# A nanobody against the helical face of SdhE

A protein surface that mixes exposed hydrophobic side chains with charged ones poses a double problem: a partner must cover the former without stripping the latter of their hydrogen bonds. Such a surface, formed by helices and adjoining loops, was the site here on the FAD assembly factor SdhE from Pseudomonadota.

Target sequence: MHELDRVKREKLRWACRRGMLELDLFLVPFFENKYDSLPLAEQGNFEEMLHHTDPELLSWLMGHETPTVANIQTIVTKIREFRLQN

Starting nanobody: QVQLQESGGGLVQPGGSLRLSCAASGSLSSILLIGWYRQPPGKQREWVATILLAGTTYYADSVKGRFAISRDNAKNTVYLQMNDLKPEDTAVYYCNAMSFRSNSWGQGTQVTVSS

Folding the sequences together gives this model.
Amino acid sequence: MHELDRVKREKLRWACRRGMLELDLFLVPFFENKYDSLPLAEQGNFEEMLHHTDPELLSWLMGHETPTVANIQTIVTKIREFRLQN
Amino acid sequence: QVQLQESGGGLVQPGGSLRLSCAASGSLSSILLIGWYRQPPGKQREWVATILLAGTTYYADSVKGRFAISRDNAKNTVYLQMNDLKPEDTAVYYCNAMSFRSNSWGQGTQVTVSS
């Protein structure tokens, strides 16, 4: 349902604000500019990624570690590439 | 927008030290995250170190204990002190300054560690 999808999207928008500046600098611009253009499966992967801890997200987005789950690895790579190129 | 210029690269023997500087043409006071990245020959650019506006620092495991990032907001400059350099540290080093509104890269400075 479109209204439930809008509510979920707005909750997700607020979930991108982790309170760690380097995380926010990667997650917030990506969500605002790229999330809506992602295929639905990749939107789900982004949501799943956000359930991980801030230390895990930091390690992945800074490029220190690579996620072991392929779907998470793909979305992390897209976030990193978007922010570092723009 | 902030323009960045790296300096301090060069040729050094293994075990040696270099200090890189990243000079900004505008104020760094609104820049939330400044980082050093490097691109080794034939490899992808990789993260090295980050410093926040408040002074908190983060390092890649490969450089912890050997490299130190610092910032001098009065001089609009960020530094990367590199000690105990190894051949695998050979790369072009780039400075990056990030805010919610902008993402700025310098042109890079070559660091070569070779006997």
């Amino acid at each position: 349902m479109h209204e439930l999808d809008r509510v979920k999207r707005e909750k997700l928008r607020w979930a991108c604000r982790r309170g760690m500046l380097e995380l926010d600098l990667f997650l917030v611009p990506f969500f605002e500019n790229k999330y809506d253009s992602l295929p639905l499966a990749e939107q789900g992967n982004f949501e799943e990624m956000l359930h991980h801890t801030d230390p895990e997200l930091l390690s992945w987005l800074m490029g220190h570690e690579t996620p072991t789950v392929a779907n998470i690895q793909t979305i992390v790579t897209k976030i990193r590439e978007f922010r570092l190129q723009n | 927008q902030v323009q960045l210029q790296e300096s301090g690269g060069g040729l050094v023997q293994p075990g040696g030290s270099l200090r890189l500087s990243c000079a900004a043409s505008g104020s760094l006071s609104s820049i939330l995250l400044i980082g050093w990245y490097r691109q080794p020959p034939g490899k992808q650019r990789e993260w090295v170190a980050t410093i926040l506006l408040a002074g908190t620092t983060y390092y890649a495991d490969s450089v912890k204990g050997r490299f130190a990032i610092s910032r001098d907001n009065a001089k609009n400059t960020v530094y990367l002190q590199m000690n105990d350099l190894k051949p695998e540290d050979t790369a072009v080093y780039y400075c990056n300054a990030m805010s919610f509104r902008s993402n700025s890269w310098g042109q890079g400075t070559q660091v070569t560690v070779s006997s």

Every structure, and every gain or loss in binding, was a computational estimate rather than a measurement. Numbering is sequential along each chain and follows no antibody scheme. All mutations were in the nanobody, and each round began from the best design so far.

## The CDR loops around target Glu22 and Leu25

Round 1 put phenylalanine in place of Leu32, which lay against target Leu25 from CDR1, and asparagine in place of Ser102, which grazed target Arg83 from CDR3. Predicted affinity decreased. The variant had no reliable pose, so contacts could not explain the loss.

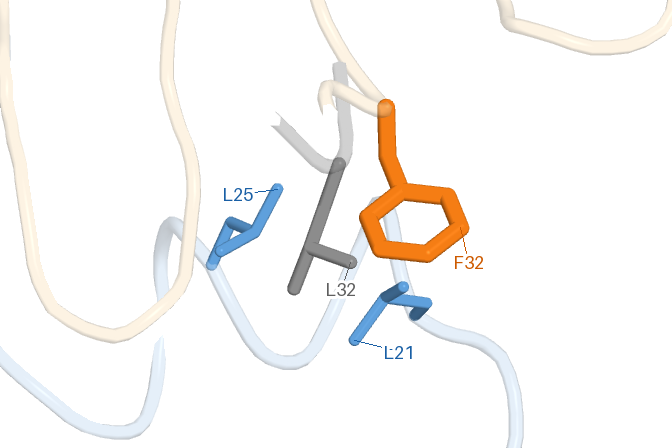
Phenylalanine in place of Leu32 near target Leu21 and Leu25, with the old side chain gray, the new one orange and target residues blue. Throughout, dashed lines are the polar contacts of just the one model drawn; the description keeps to bonds found in a majority of the models.

Round 2 tried tryptophan in place of Leu32, beside target Leu25, and proline in place of Ser99, whose backbone hydrogen-bonded to target Arg83. Computed binding went down, and the pose was uncertain. The indole may have been too bulky, or proline may have distorted CDR3.

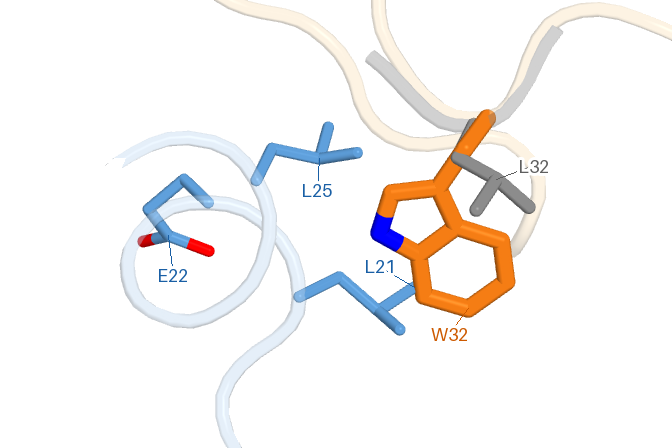
Tryptophan in place of Leu32, overlaid on the earlier pose near target Leu21, Glu22 and Leu25.

In round 3, CDR3 received tyrosine in place of Met98, which touched target Leu25 and Arg83, and aspartate in place of Asn103, which hydrogen-bonded to the backbone of target Arg83 and Leu84. The pair was computed to be unfavorable. No clear pose emerged, though aspartate's inability to donate a hydrogen bond offered one possible cause.

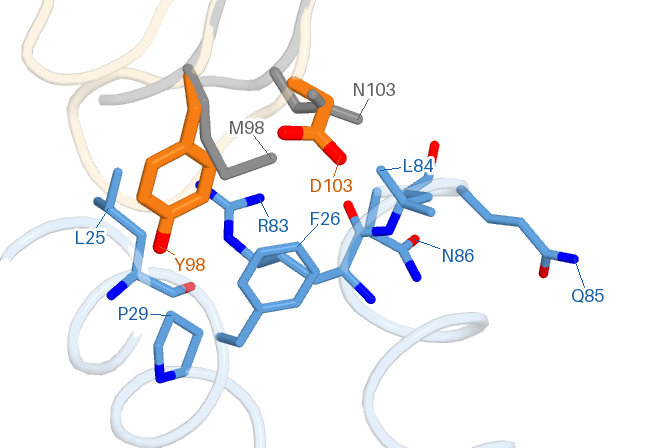
Tyrosine and aspartate in place of Met98 and Asn103, overlaid near target Leu25, Arg83 and Leu84.

Round 4 combined isoleucine in place of Leu33, which rested on target Glu22 and Leu25, with glutamine in place of Met98, another neighbor of target Leu25. Predicted binding was reduced, with no dependable pose. Altered branching or added polarity may have spoiled the cover over that leucine.

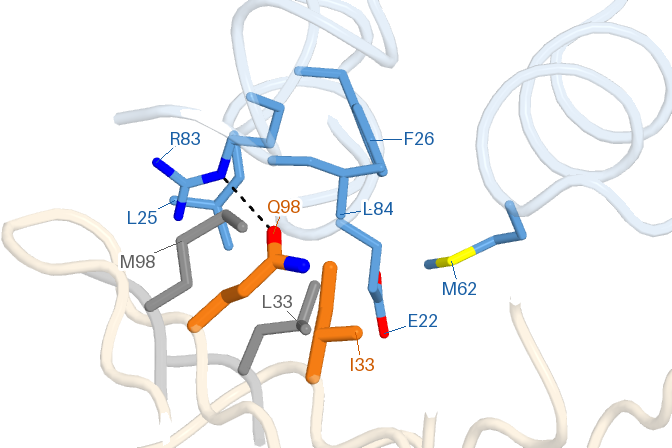
Isoleucine and glutamine in place of Leu33 and Met98, near target Glu22, Leu25 and Arg83.

Round 5 paired phenylalanine in place of Leu32, over target Leu25, with aspartate in place of Tyr58, a CDR2 residue that hydrogen-bonded to target Glu22 and touched target Leu58. The combination was predicted to be harmful. The geometry was unresolved, but repulsion between the aspartate and the target glutamate was plausible.

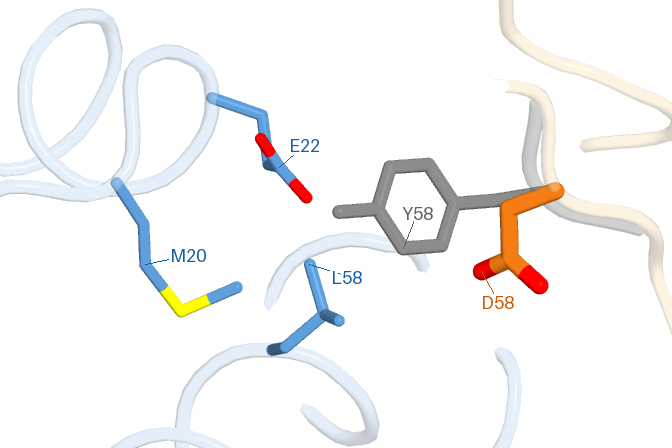
Aspartate in place of Tyr58, overlaid near target Met20, Glu22 and Leu58.

Round 6 set isoleucine in place of Thr50, which met target Met62, and threonine in place of Leu52, which brushed target Glu22. Predicted affinity decreased, and no trustworthy pose showed why. The starting nanobody remained the best design so far.

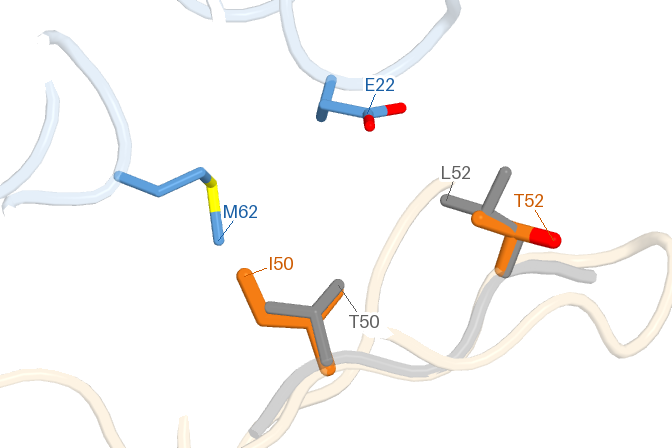
Isoleucine and threonine in place of Thr50 and Leu52, overlaid near target Glu22 and Met62.

## The CDR3 tip and the target helix

Round 7 introduced histidine in place of Tyr59, which had no steady target contact, and tryptophan in place of Phe100, which lay on target Asp24 and Leu25. Predicted affinity increased greatly, and both mutations were carried forward.

Trp100 kept the old contacts and reached target Leu21 and Pro29, while His59 only skimmed target His64. Elsewhere, the nanobody's Met98 gained target Phe26 and Leu84 and its Arg45 hydrogen-bonded to target Asn86, although its Asn103 lost its earlier contacts. The larger indole probably helped by covering more of the helix's nonpolar face, but neither mutation was tested alone.

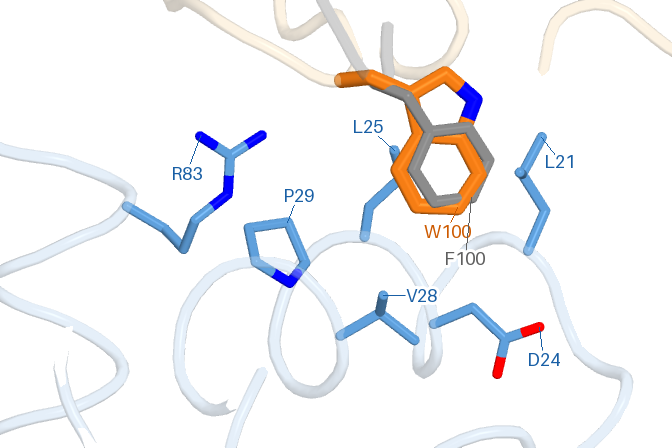
Tryptophan in place of Phe100, near target Leu21, Asp24, Leu25, Val28, Pro29 and Arg83.

## The helix flank and the target's C-terminal end

Round 8 put threonine in place of Leu33 and isoleucine in place of Leu52. Both leucines touched target Glu22, and Leu33 also covered target Leu25. Computed binding went down sharply. No pose was secure, but side chains branching close to the backbone may have fitted poorly.

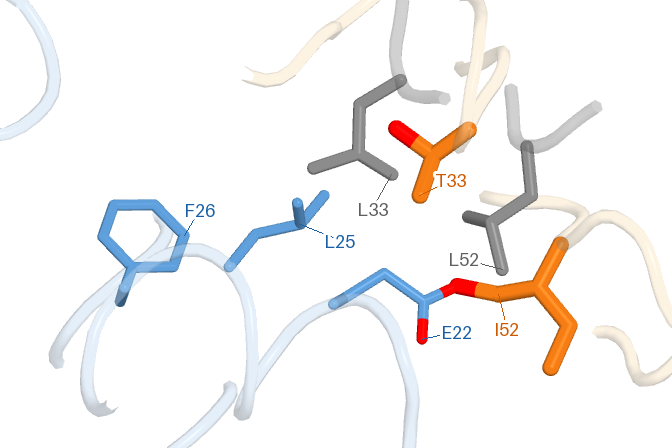
Threonine and isoleucine in place of Leu33 and Leu52, near target Glu22, Leu25 and Phe26.

Round 9 tested glutamine in place of Asn96, in slight contact with target Leu84, and threonine in place of Asn103, now hydrogen-bonded to the backbone of target Gln85. Predicted binding was greatly reduced, and the pose was doubtful. Threonine may have been too short to replace the amide.

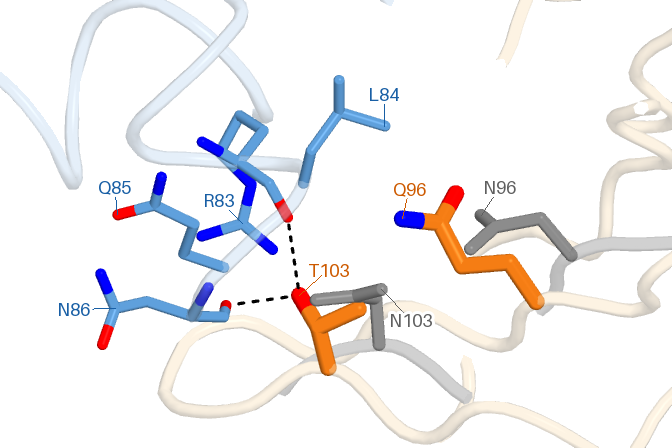
Glutamine and threonine in place of Asn96 and Asn103, near target Arg83 through Asn86.

Round 10 brought glutamate in place of Leu32, which now touched target Leu21 and Leu25, and methionine in place of Tyr58, which met target Glu22, Leu58 and Met62. This was computed to be very unfavorable, with no reliable pose. A charge among leucines and the missing tyrosine hydroxyl were both likely costs.

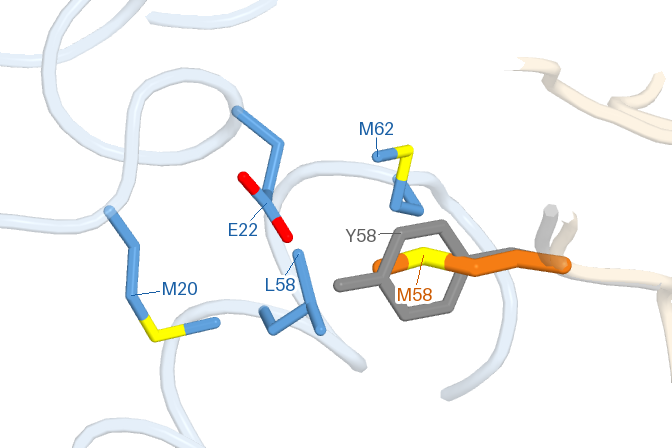
Methionine in place of Tyr58, overlaid near target Glu22, Leu58 and Met62.

Round 11 changed two neighbors of target Glu22, with glutamate in place of Leu33 and leucine in place of Tyr58. Predicted affinity decreased steeply. The complex could not be placed with confidence, but the target carboxylate presumably lost a hydrogen-bond donor and faced a like charge.

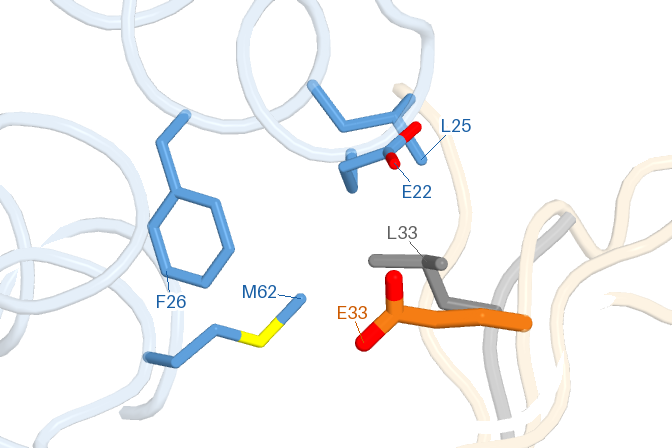
Glutamate in place of Leu33, overlaid near target Glu22, Leu25 and Phe26.

Round 12 used tyrosine in place of Leu33, against target Glu22 and Leu25, and lysine in place of Ser99, the backbone partner of target Arg83. The mutations were predicted to be very harmful. Without a clear pose, crowding by the ring and repulsion between lysine and arginine remained conjectures.

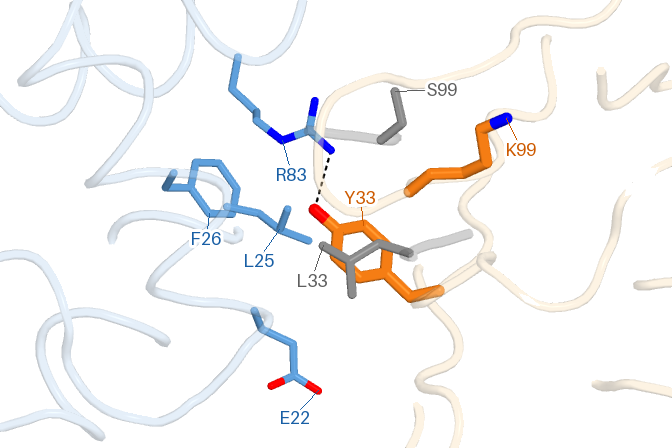
Tyrosine and lysine in place of Leu33 and Ser99, near target Glu22, Leu25 and Arg83.

## CDR3 beside target Arg83 and Leu84

Round 13 put leucine in place of Met98, which touched target Phe26, Arg83 and Leu84, and asparagine in place of Ser99, whose backbone bonded to target Arg83. Predicted binding was improved, and both mutations joined the best design so far.

Leu98 kept target Phe26 and Arg83, and Asn99 preserved the backbone bond. The nanobody's Trp100 added its own backbone hydrogen bond to target Arg83, and its Asn103 settled against target Leu84. Leucine, less flexible than methionine, may have steadied the loop, though the asparagine could equally have contributed.

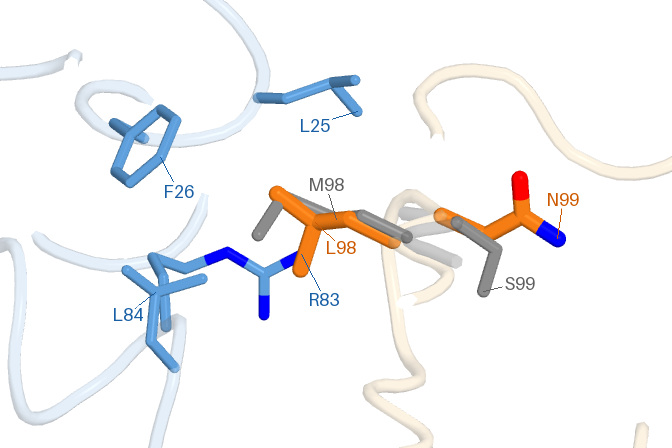
Leucine and asparagine in place of Met98 and Ser99, near target Phe26, Arg83 and Leu84.

Round 14 tried tyrosine in place of Asn96 and glycine in place of Ser102, which lightly touched target Leu84 and Arg83, respectively. Computed binding went down. Tyr96 packed against target Leu84, but the nanobody's Asn103 traded that contact for a hydrogen bond to the backbone of target Arg83, and its Trp100 lost its backbone bond. The loop's rearrangement apparently outweighed the added packing.

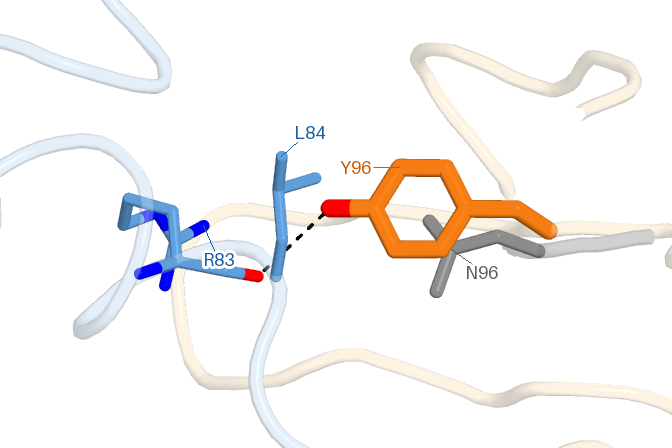
Tyrosine in place of Asn96, near target Arg83 and Leu84.

In round 15, alanine stood in place of Leu52, which lay on target Glu22, and glycine in place of Leu98, which met target Phe26 and Arg83. Predicted affinity decreased greatly, leaving no dependable pose. Trimming both leucines probably left gaps in the interface.

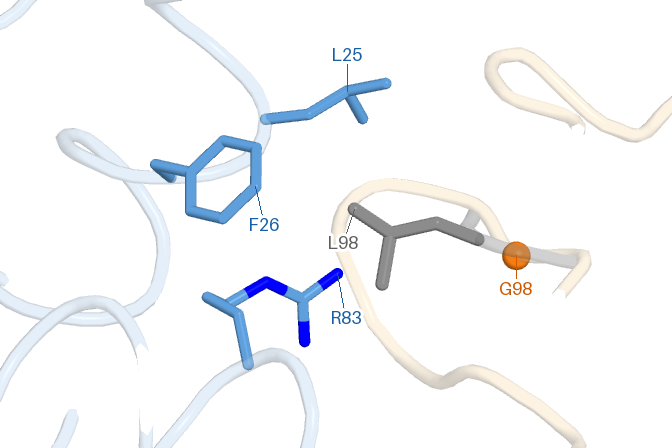
Glycine in place of Leu98, overlaid near target Leu25, Phe26 and Arg83.

Round 16 combined lysine in place of Arg101, which grazed target Arg83, with serine in place of Asn103, which touched target Leu84 and bonded to the backbone of target Gln85. Predicted binding was much reduced. Lys101 stayed peripheral, Ser103 bonded instead to the backbone of target Arg83, and framework Trp105 lost its packing against target Asn86. A looser hold on the target's tail was the likely cost.

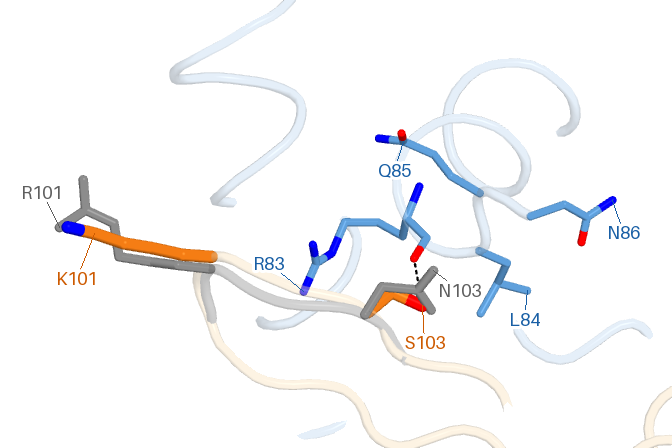
Lysine and serine in place of Arg101 and Asn103, near target Arg83 through Asn86.

## CDR2 and the surface around target Met62

Round 17 paired valine in place of His59, at the edge of target His64, with serine in place of Asn103, the partner of target Leu84 and Gln85. The pair was computed to be strongly unfavorable, and its pose was uncertain. A second loss with Ser103 cast suspicion on that mutation without isolating it.

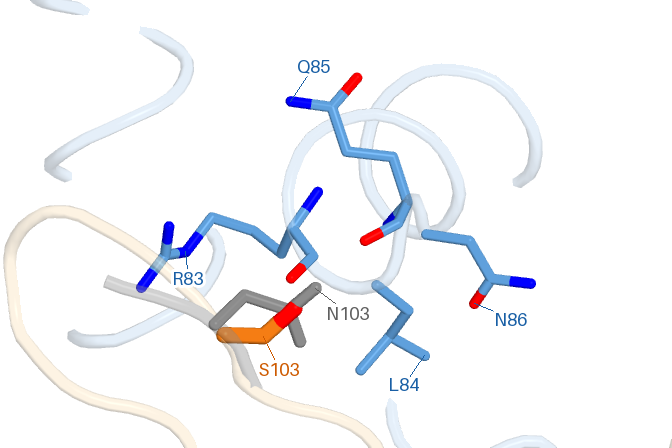
Serine in place of Asn103, overlaid near target Arg83 through Asn86.

Round 18 put methionine in place of both Leu33, on target Glu22 and Leu25, and Thr50, on target Met62. Computed binding went down markedly. No convincing pose was found; the longer chains may not have fitted.

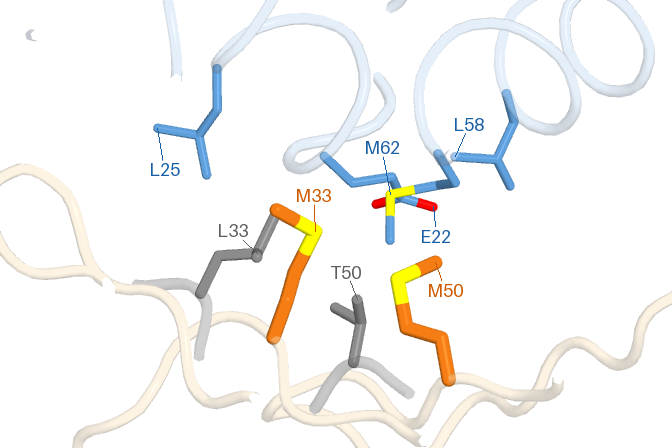
Methionines in place of Leu33 and Thr50, near target Glu22, Leu25 and Met62.

Round 19 tested histidine in place of Tyr58, which bonded to target Glu22 and touched target Leu58, and glycine in place of Asn96, which brushed target Leu84. Predicted affinity decreased sharply, with the pose unresolved. Histidine may have fallen short of the carboxylate, or glycine may have loosened the base of CDR3.

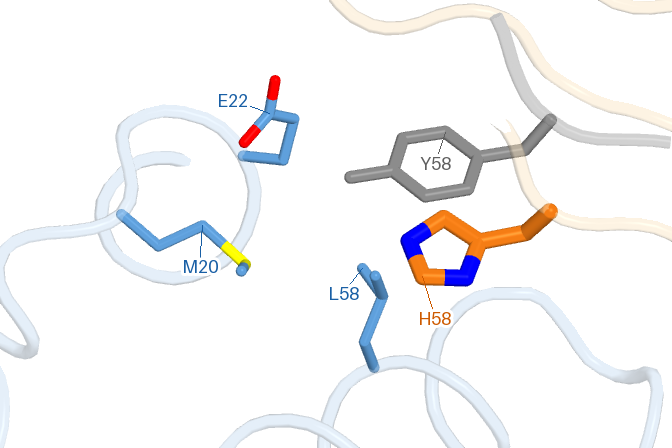
Histidine in place of Tyr58, overlaid near target Met20, Glu22 and Leu58.

## The whole interface

The best design overall came from round 13 and carried His59, Leu98, Asn99 and Trp100. Its predicted binding was far better than that of the starting nanobody, and its interface was modelled with moderate confidence.

Final nanobody: QVQLQESGGGLVQPGGSLRLSCAASGSLSSILLIGWYRQPPGKQREWVATILLAGTTYHADSVKGRFAISRDNAKNTVYLQMNDLKPEDTAVYYCNALNWRSNSWGQGTQVTVSS

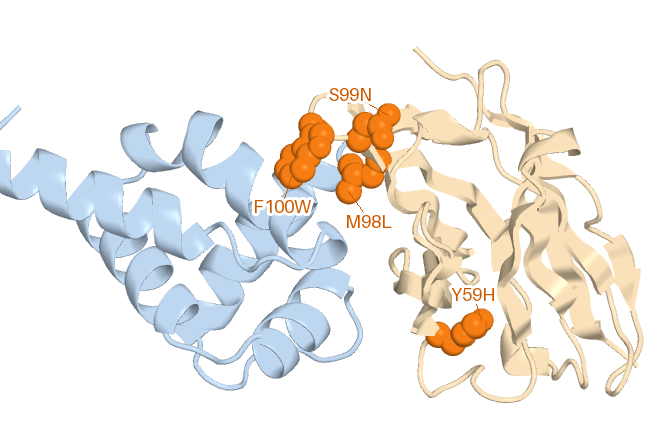
The final complex, with the target pale blue, the nanobody pale orange and the mutated side chains as orange spheres.

The predictions favored broad nonpolar cover of the target helix from Leu21 to Pro29, supplied by tryptophan at nanobody position 100 and leucines at 32, 33, 52 and 98. Polar anchors surrounded this patch: the nanobody's Tyr58 bonded to target Glu22, its Asp61 to target His64, and its backbone at 99 and 100 to target Arg83. The nanobody's Arg45, Asn103 and Trp105 held the target's tail, while its Trp47 and Thr50 covered target Met62.

Because mutations came in pairs, the warnings are tentative. The predictions disfavored designs with aromatic or acidic residues at nanobody positions 32 and 33, replacements for Tyr58 or Asn103, or glycine at 96, 98 or 102. They favored wider hydrophobic contact from the CDR3 tip, with the CDR1 leucines and the polar anchors left in place.